# Fitting a minibinder to a Kosakonia DUF7480 protein

A tryptophan sits on a β-strand of our target, a DUF7480 domain-containing protein from Kosakonia, with tyrosines and charged side chains for company. Facing it is a helical minibinder of 89 residues. All structures and shifts in binding here come from computation, not measurement.

Target sequence: MMKNAFALLLPLLLAGCPMGDRINMRIAQSTVVNNQLCVSVDKPDAREKILAVSVWDYSTTHYVYEKSYATAPQLLEPGKCISGLEAFAFKEGNKYNVSVRTGLRSYEARFAVSKQGNRLVVSALKN

Starting binder: PPFIFDDPELQRAELIRQLHELILFGSEGSIDYLLRNLFHYARRVGRSRRRRRRVRRVVRRIRRRYARRASRRTIRRLFRALMRFVAAL

Here is the predicted structure of the unmutated complex.
Amino acid sequence: MMKNAFALLLPLLLAGCPMGDRINMRIAQSTVVNNQLCVSVDKPDAREKILAVSVWDYSTTHYVYEKSYATAPQLLEPGKCISGLEAFAFKEGNKYNVSVRTGLRSYEARFAVSKQGNRLVVSALKN
Amino acid sequence: PPFIFDDPELQRAELIRQLHELILFGSEGSIDYLLRNLFHYARRVGRSRRRRRRVRRVVRRIRRRYARRASRRTIRRLFRALMRFVAAL
Repeated sequence: MMKNAFALLLPLLLAGCPMGDRINMRIAQSTVVNNQLCVSVDKPDAREKILAVSVWDYSTTHYVYEKSYATAPQLLEPGKCISGLEAFAFKEGNKYNVSVRTGLRSYEARFAVSKQGNRLVVSALKN
Repeated sequence: PPFIFDDPELQRAELIRQLHELILFGSEGSIDYLLRNLFHYARRVGRSRRRRRRVRRVVRRIRRRYARRASRRTIRRLFRALMRFVAAL
């Protein structure tokens, strides 16, 4: 059964975003820093600001985490780990899409999470 | 670019994600990519000509509705039916 919250948002959002996610989507990088998942963007536009970050879990087909920066937009700095993801516990064995949305576009990182002993390992998913 | 995973279950989950994004941020470009990926997914996992034809009809119906700027109520009904159809694949 579809999540009713998403169905209720449909009428408000069908006004259409002229930019569309397909033509304004770029790749974000996924790495591990200090045994934590790091998502970063190498080449943002100057003064590009983060408005939201969301985490999609491919195994459950649900968004499992979202953080809004709309009241205090954060600068998207080249190569810097996006703040706010440390609050989400990425599970070993799961696959995720992390979307970083700015006012200009979205940046998406798609990866699988595993462990090697106690060390977190991230592997980019193939297209 | 179209996003196609080799793993059928992963591709199905990605199609569902793209449907959620279409509902949130819809545009003509986004539905084109979703419909293309749905068609490719159906060809990979569908073993029946009947199921493949059914998927093709749904894809064509959605494109025609968008291209004709169908009413928002009609679009909502089609998107909900498509979500149920994709979830069942």

The binder's first helix lies across the target's W56 and Y58, while its N-terminal loop reaches the target's C-terminal tail. Every change is made in the binder, and each mutant is compared with the working design, the best one so far.

## 1. R17Q/L24Q

How would you categorise R17Q/L24Q: affinity-enhancing, reducing or neutral? Strongly affinity-reducing, by prediction, and the mutant cannot be placed reliably on the target. Both positions are in helix 1. The binder's R17 lies against the target's W56 and N97 and forms a salt bridge with its E108, while L24 has no lasting contact. Glutamine cannot supply that charge, which makes R17Q the likelier cause.

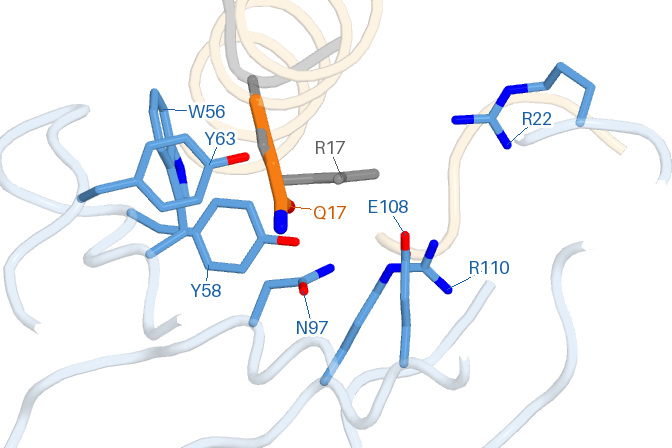
R17Q, laid onto the earlier pose near the target's W56, N97 and E108, with the old side chain gray, the new one orange and target residues blue. Each close-up shows one of several predicted models, with close polar atoms joined by dashes; the description keeps to bonds found in a majority of the models.

## 2. I16L/S27T/S30D

Should I16L/S27T/S30D be considered a gain-of-binding mutant? Yes, it is predicted to gain binding, and it becomes the working design. In helix 1, leucine covers the target's W56 and T61 as isoleucine did. The binder's loop position 27 stays out of contact, D30 in helix 2 now grazes the target's R22, and the binder's R36 gains a hydrogen bond to the target's G20 backbone. Leucine's liking for helices or the acid near an arginine might help, but we cannot separate them.

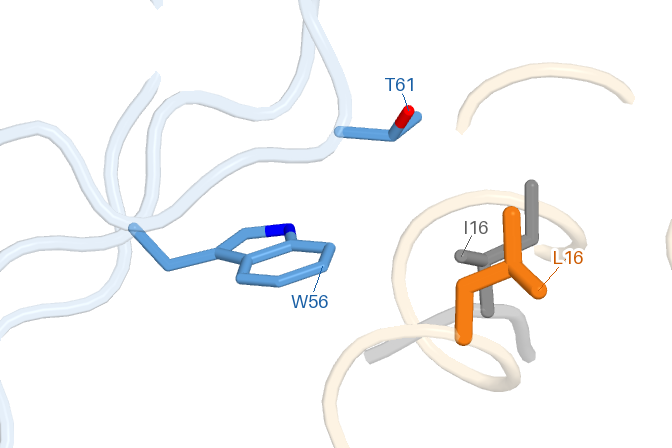
I16L beside the target's W56 and T61.

## 3. F3A/E14F/F25W

Is F3A/E14F/F25W better, worse or the same for binding? Far worse in the prediction. The binder shifts, and its loop residue 3 trades the target's R110 and N127 for K126. In helix 1, phenylalanine at 14 touches the target's R110 but loses glutamate's salt bridge to it and hydrogen bond to the target's Y58. Tryptophan at 25 still meets the target's R101, so suspicion falls more on the other changes.

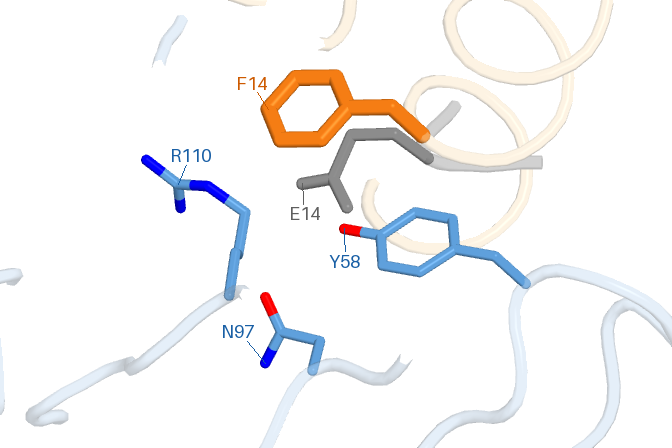
E14F with the target's Y58, N97 and R110.

## 4. L10F/E14L/D30I

Is L10F/E14L/D30I an improvement or a regression? A large predicted regression, with no trustworthy binding mode. In helix 1, the binder's L10 normally nestles against the target's Y58 and K95, where a ring may be too bulky. E14L removes a hydrogen-bonding group, and D30I in helix 2 removes the acid near the target's R22. Any of these could contribute.

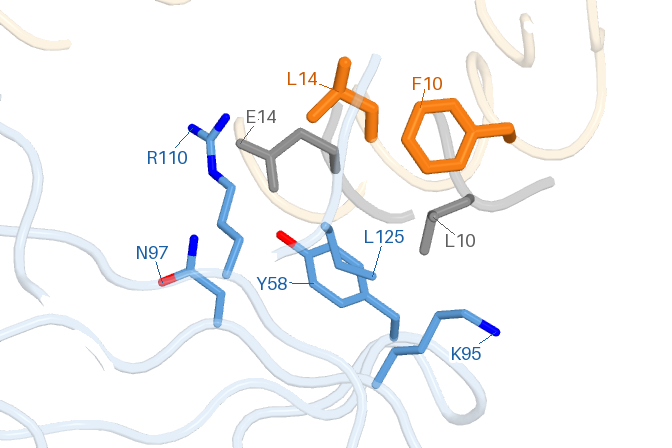
L10F and E14L, laid onto the earlier pose near the target's Y58, K95 and R110.

## 5. E14K/R17L

Where does E14K/R17L belong: enhancing, reducing or neutral? It is computed to reduce affinity sharply, and its position on the target is again uncertain. These helix 1 residues normally pair with opposite charges on the target, 14 with R110 and 17 with E108. Leucine cannot make the latter pairing, and lysine would plausibly turn the former into repulsion.

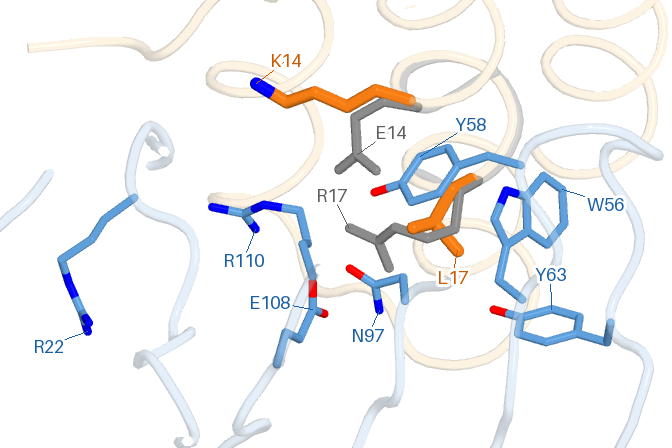
R17L and E14K with the target's W56, Y58, E108 and R110.

## 6. F3M/I4F

Does F3M/I4F gain binding? No, it is predicted to lose binding. In the binder's N-terminal loop, methionine keeps contact with the target's R110 but gives up its N127, and the new F4 only brushes the target's K126 and N127. A flat ring can lie along an arginine, and moving it one position on apparently does not replace it.

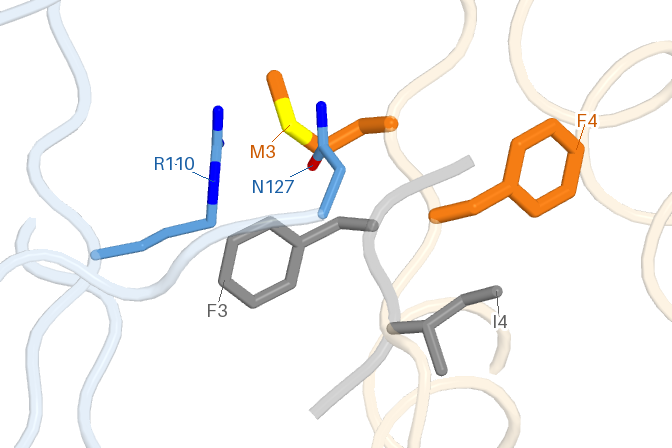
F3M and I4F near the target's R110 and N127.

## 7. L10I/D32H

Would you expect L10I/D32H to bind better, worse or the same? Worse, as modelled. Isoleucine in helix 1 keeps leucine's target partners, Y58 and K95. In helix 2, D32 touches the target's M19 and hydrogen-bonds to its G20 backbone, whereas histidine merely skims M19. The binder moves, and its R36 also lets go of that backbone. Those losses may matter, though a β-branched residue could also sit less well in helix 1.

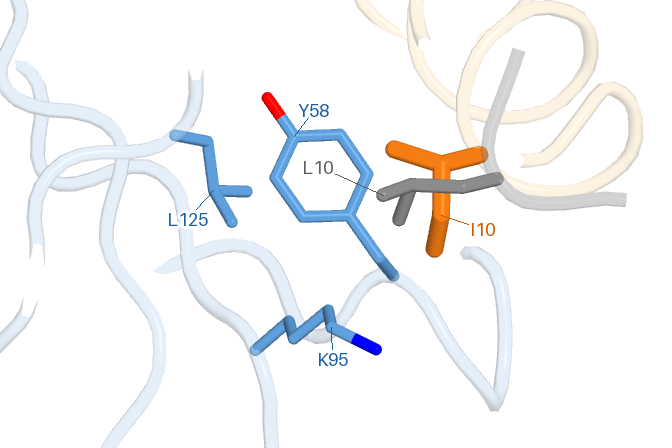
L10I with the target's Y58, K95 and L125.

## 8. F5N/L24Y

Is F5N/L24Y a step forward or back? The prediction is a step back. The binder's loop residue F5 rests against the target's Y58, R110 and L125, and asparagine exchanges all that for a hydrogen bond to the target's K126 backbone. Tyrosine at 24 in helix 1 finds no partner, and the binder's R36 loses its hydrogen bond. A small polar group seems a poor substitute for broad nonpolar contact.

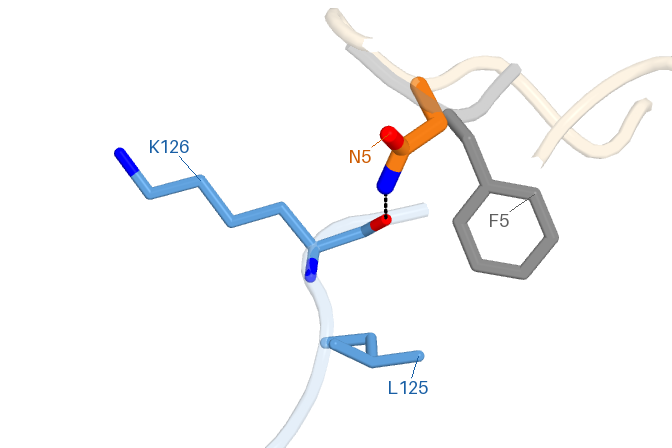
F5N near the target's L125 and K126, with the old binder laid onto the new pose.

## 9. A13Y/Y66H

Does A13Y/Y66H enhance affinity, reduce it or leave it alone? It reduces predicted affinity. Position 13 in helix 1 touches the target's Y58 as either alanine or tyrosine, and position 66 in helix 3 touches the target in neither form. The contacts leave this loss unexplained.

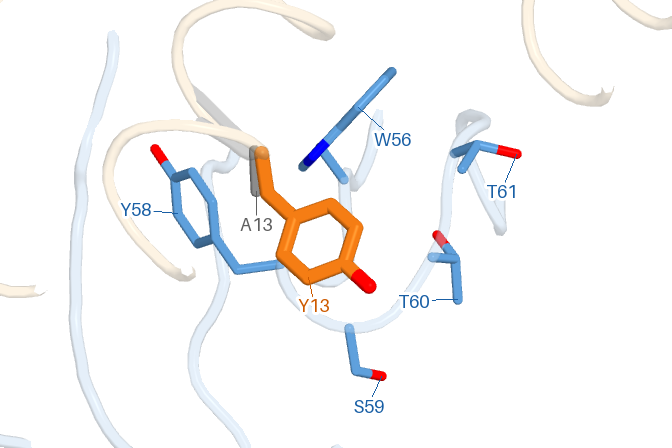
A13Y among the target's W56, Y58, T60 and T61.

## 10. G29K/D30Q/D32M

Should we count G29K/D30Q/D32M as a gain? No, predicted binding is about unchanged, so we keep the working design. In helix 2, positions 29 and 32 come away from the target, while Q30 still grazes its R22. The binder shifts, and its I4 meets the target's R110 as its E14 loses the salt bridge there. The hydrogen bond from the binder's D32 thus looks dispensable, at least in this combination.

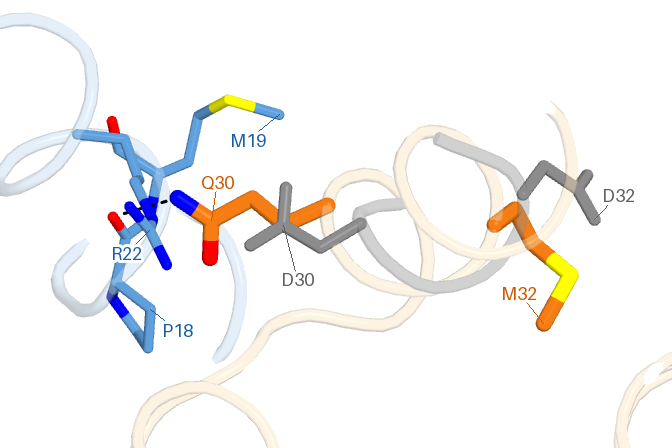
D30Q and D32M near the target's M19 and R22, with the old binder laid onto the new pose.

## 11. I4V/R17V

Is I4V/R17V better, worse or the same? Its computed binding is worse. Loop position 4 stays at the fringe, by the target's N127. In helix 1, V17 touches the target's W56 and Y63 but cannot bridge to its E108. The binder settles differently, its A13 backbone gaining a hydrogen bond to the target's W56 while its R36 loses one. Nonpolar contact seems not to replace arginine's reach and charge.

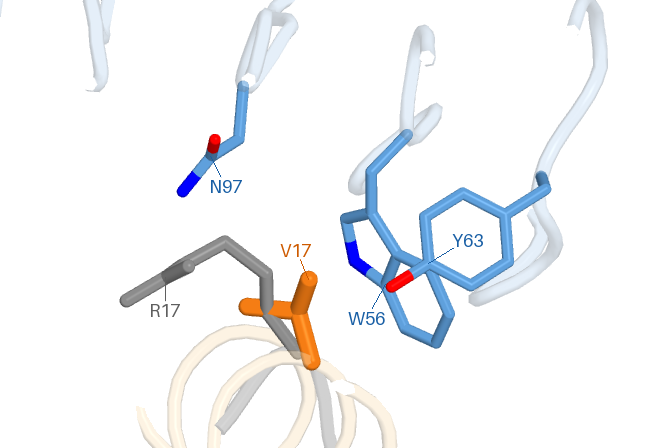
R17V with the target's W56, Y63 and N97, the old binder laid onto the new pose.

## 12. E14Q/E21K

For binding, is E14Q/E21K an improvement or a regression? A severe predicted regression, leaving no dependable model of the complex. Both helix 1 glutamates pair with target arginines, E14 with R110 and E21 with R22. Neutralising one and reversing the other probably suits this arginine-rich surface badly, even though it removes like-charge encounters with the target's E108.

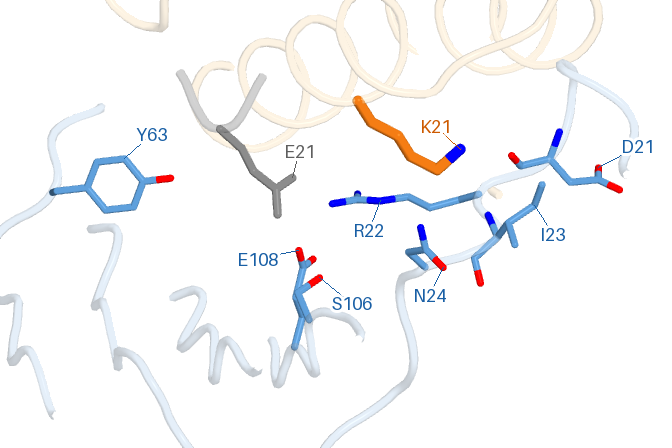
E21K, laid onto the earlier pose near the target's R22, Y63 and E108.

## 13. L10S/F25Q/R36Q

How should we classify L10S/F25Q/R36Q? As affinity-reducing, according to the model. In helix 1, serine hardly reaches the target's Y58 and K95, and Q25 leaves its R101. In helix 2, Q36 loses the hydrogen bond to the target's G20. The shifted binder gains a salt bridge from its D7 to the target's K95, apparently too little compensation.

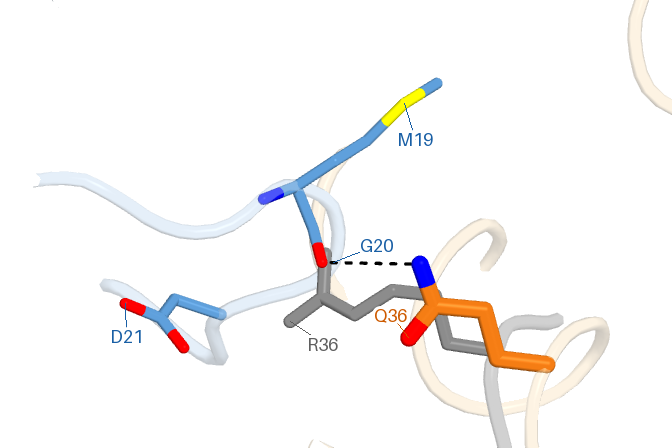
R36Q beside the target's M19, G20 and D21.

## 14. G29E/R63Y

Is G29E/R63Y a gain-of-binding mutant? Yes, with a large predicted gain, and it becomes the working design. E29 in helix 2 lightly touches the target's I23 and N24, where glycine grazed its D21. The binder's position 63, in helix 3, contacts the target neither before nor after. Elsewhere, the binder's A13 leaves the target's Y58, and its E14 no longer sits close to the target's E108. These contacts hardly explain so large a gain. Replacing glycine may steady the helix, or lowering the binder's positive charge may help.

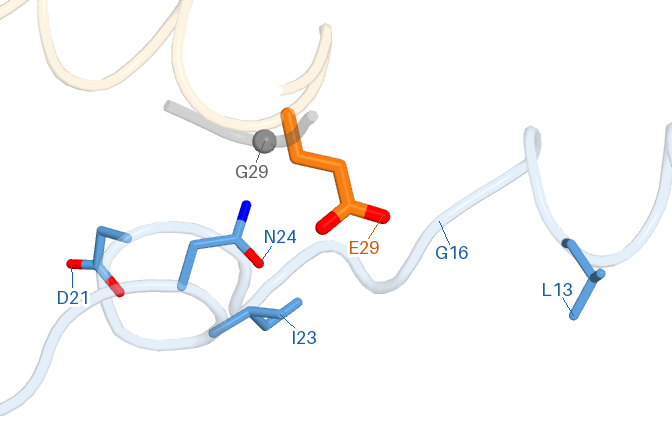
G29E near the target's D21, I23 and N24.

## 15. L10M/H20R

Does L10M/H20R bind better, worse or the same? Much worse, the model says. In helix 1, methionine keeps leucine's contacts with the target's Y58 and K95. The binder's H20 touches both W56 and Y63 of the target, but arginine keeps only Y63, and the binder's R72 loses its own contact with that tyrosine. A compact ring may fit these aromatics better than a long, charged chain.

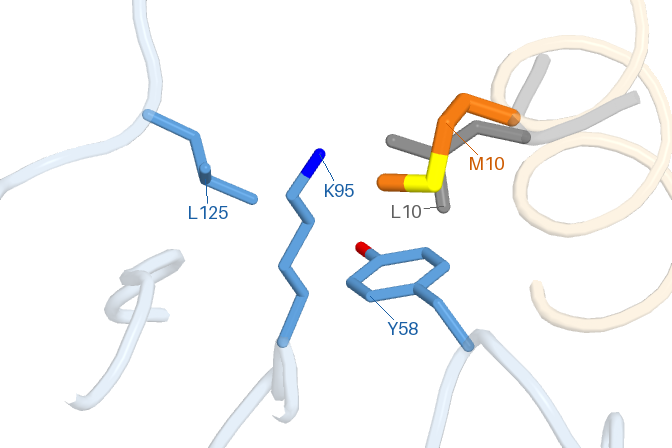
L10M with the target's Y58, K95 and L125.

## 16. E14A/L16M

Is E14A/L16M an improvement or a regression? Neither: it is predicted to perform on par, and we do not adopt it. In helix 1, alanine gives up the hydrogen bond to the target's Y58 and the salt bridge to its R110, while M16 keeps the target's W56 but not T61. The binder's A13 and L24 pick up the target's Y58 and Y63, respectively. So E14 is replaceable here, which cautions against blaming the earlier losses on its missing bonds alone.

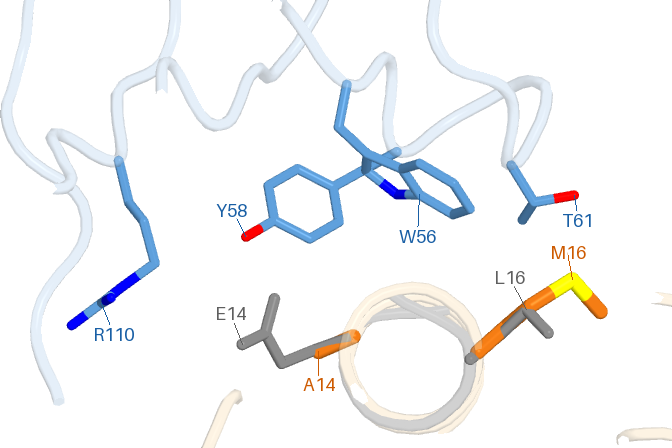
L16M and E14A with the target's W56, Y58, T61 and R110.

## 17. P1A/E14D

Is P1A/E14D affinity-enhancing, reducing or neutral? About neutral by prediction, so the working design stands. At the tip of the binder's loop, A1 gains a backbone hydrogen bond to the target's D21. In helix 1, the shorter aspartate still hydrogen-bonds to the target's Y58 but no longer bridges to its R110. Again, that bridge appears optional.

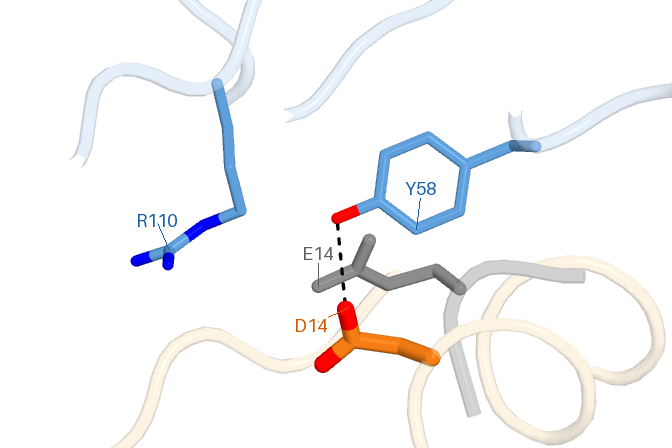
E14D with the target's Y58 and R110.

## 18. P1L/H20K/Y33M

Does P1L/H20K/Y33M gain binding? No, it suffers a large predicted loss. The binder's terminal L1 brushes the target's G20, and M33 in helix 2 settles against its G20 and R22. In helix 1, K20 keeps the target's W56 but loses its Y63. As the binder shifts, its R72 parts from the target's Y63 and E66, and its R76 from the target's T61 backbone. Both long, positive replacements for the binder's H20 thus coincide with helix 4 losing contact, suggesting a shared cause.

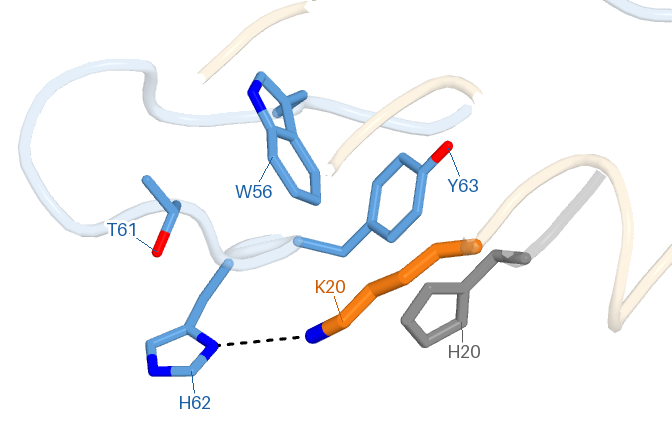
H20K near the target's W56, T61 and Y63, with the old binder laid onto the new pose.

## What does this target want?

The best design overall is mutant 14, which carries I16L/S27T/G29E/S30D/R63Y. It is predicted to bind far better than the start, with a confidently modelled interface.

Final binder: PPFIFDDPELQRAELLRQLHELILFGTEEDIDYLLRNLFHYARRVGRSRRRRRRVRRVVRRIYRRYARRASRRTIRRLFRALMRFVAAL

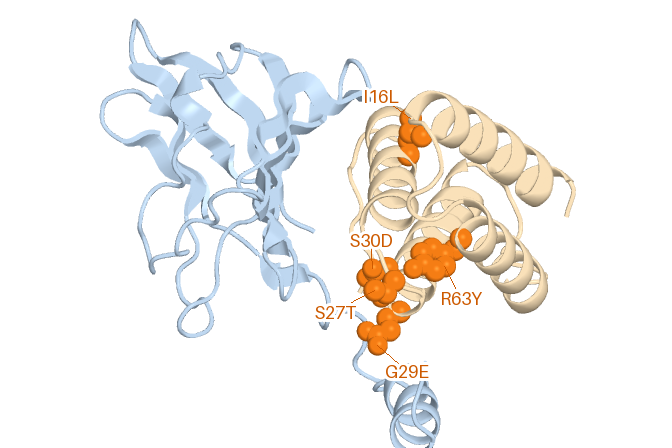
The final complex, with the target pale blue, the binder pale orange and side chains that differ from the start as orange spheres.

Since every mutant combines changes, the preferences at single positions are inferences. The predictions favor a first helix that covers the target's aromatics: leucine at 10 against Y58 and K95, leucine or methionine at 16 against W56, and histidine at 20 against W56 and Y63. They favor arginine at 17, lying along the target's W56 and pairing with its E108, and glutamate at 21, which in the final model bonds to the target's Y63 and R101. Position 14 accepts glutamate, aspartate or alanine.

Around that core, they favor binder phenylalanines at 3 and 5, against the target's R110, L125 and Y58, and at 25, against its R101. In helix 4, the binder's R72 pairs with the target's E66 and its R76 hydrogen-bonds to the target's T61, though neither arginine is tested by a change. The acids at 29 and 30 and the tyrosine at 63 are worth keeping, although their separate contributions are unknown.

The changes to avoid, on these predictions, are uncharged residues at binder position 17, long positive chains at 20, charge reversal at 14 or 21, bulky hydrophobic residues at 13 or 14, and loss of the phenylalanine rings.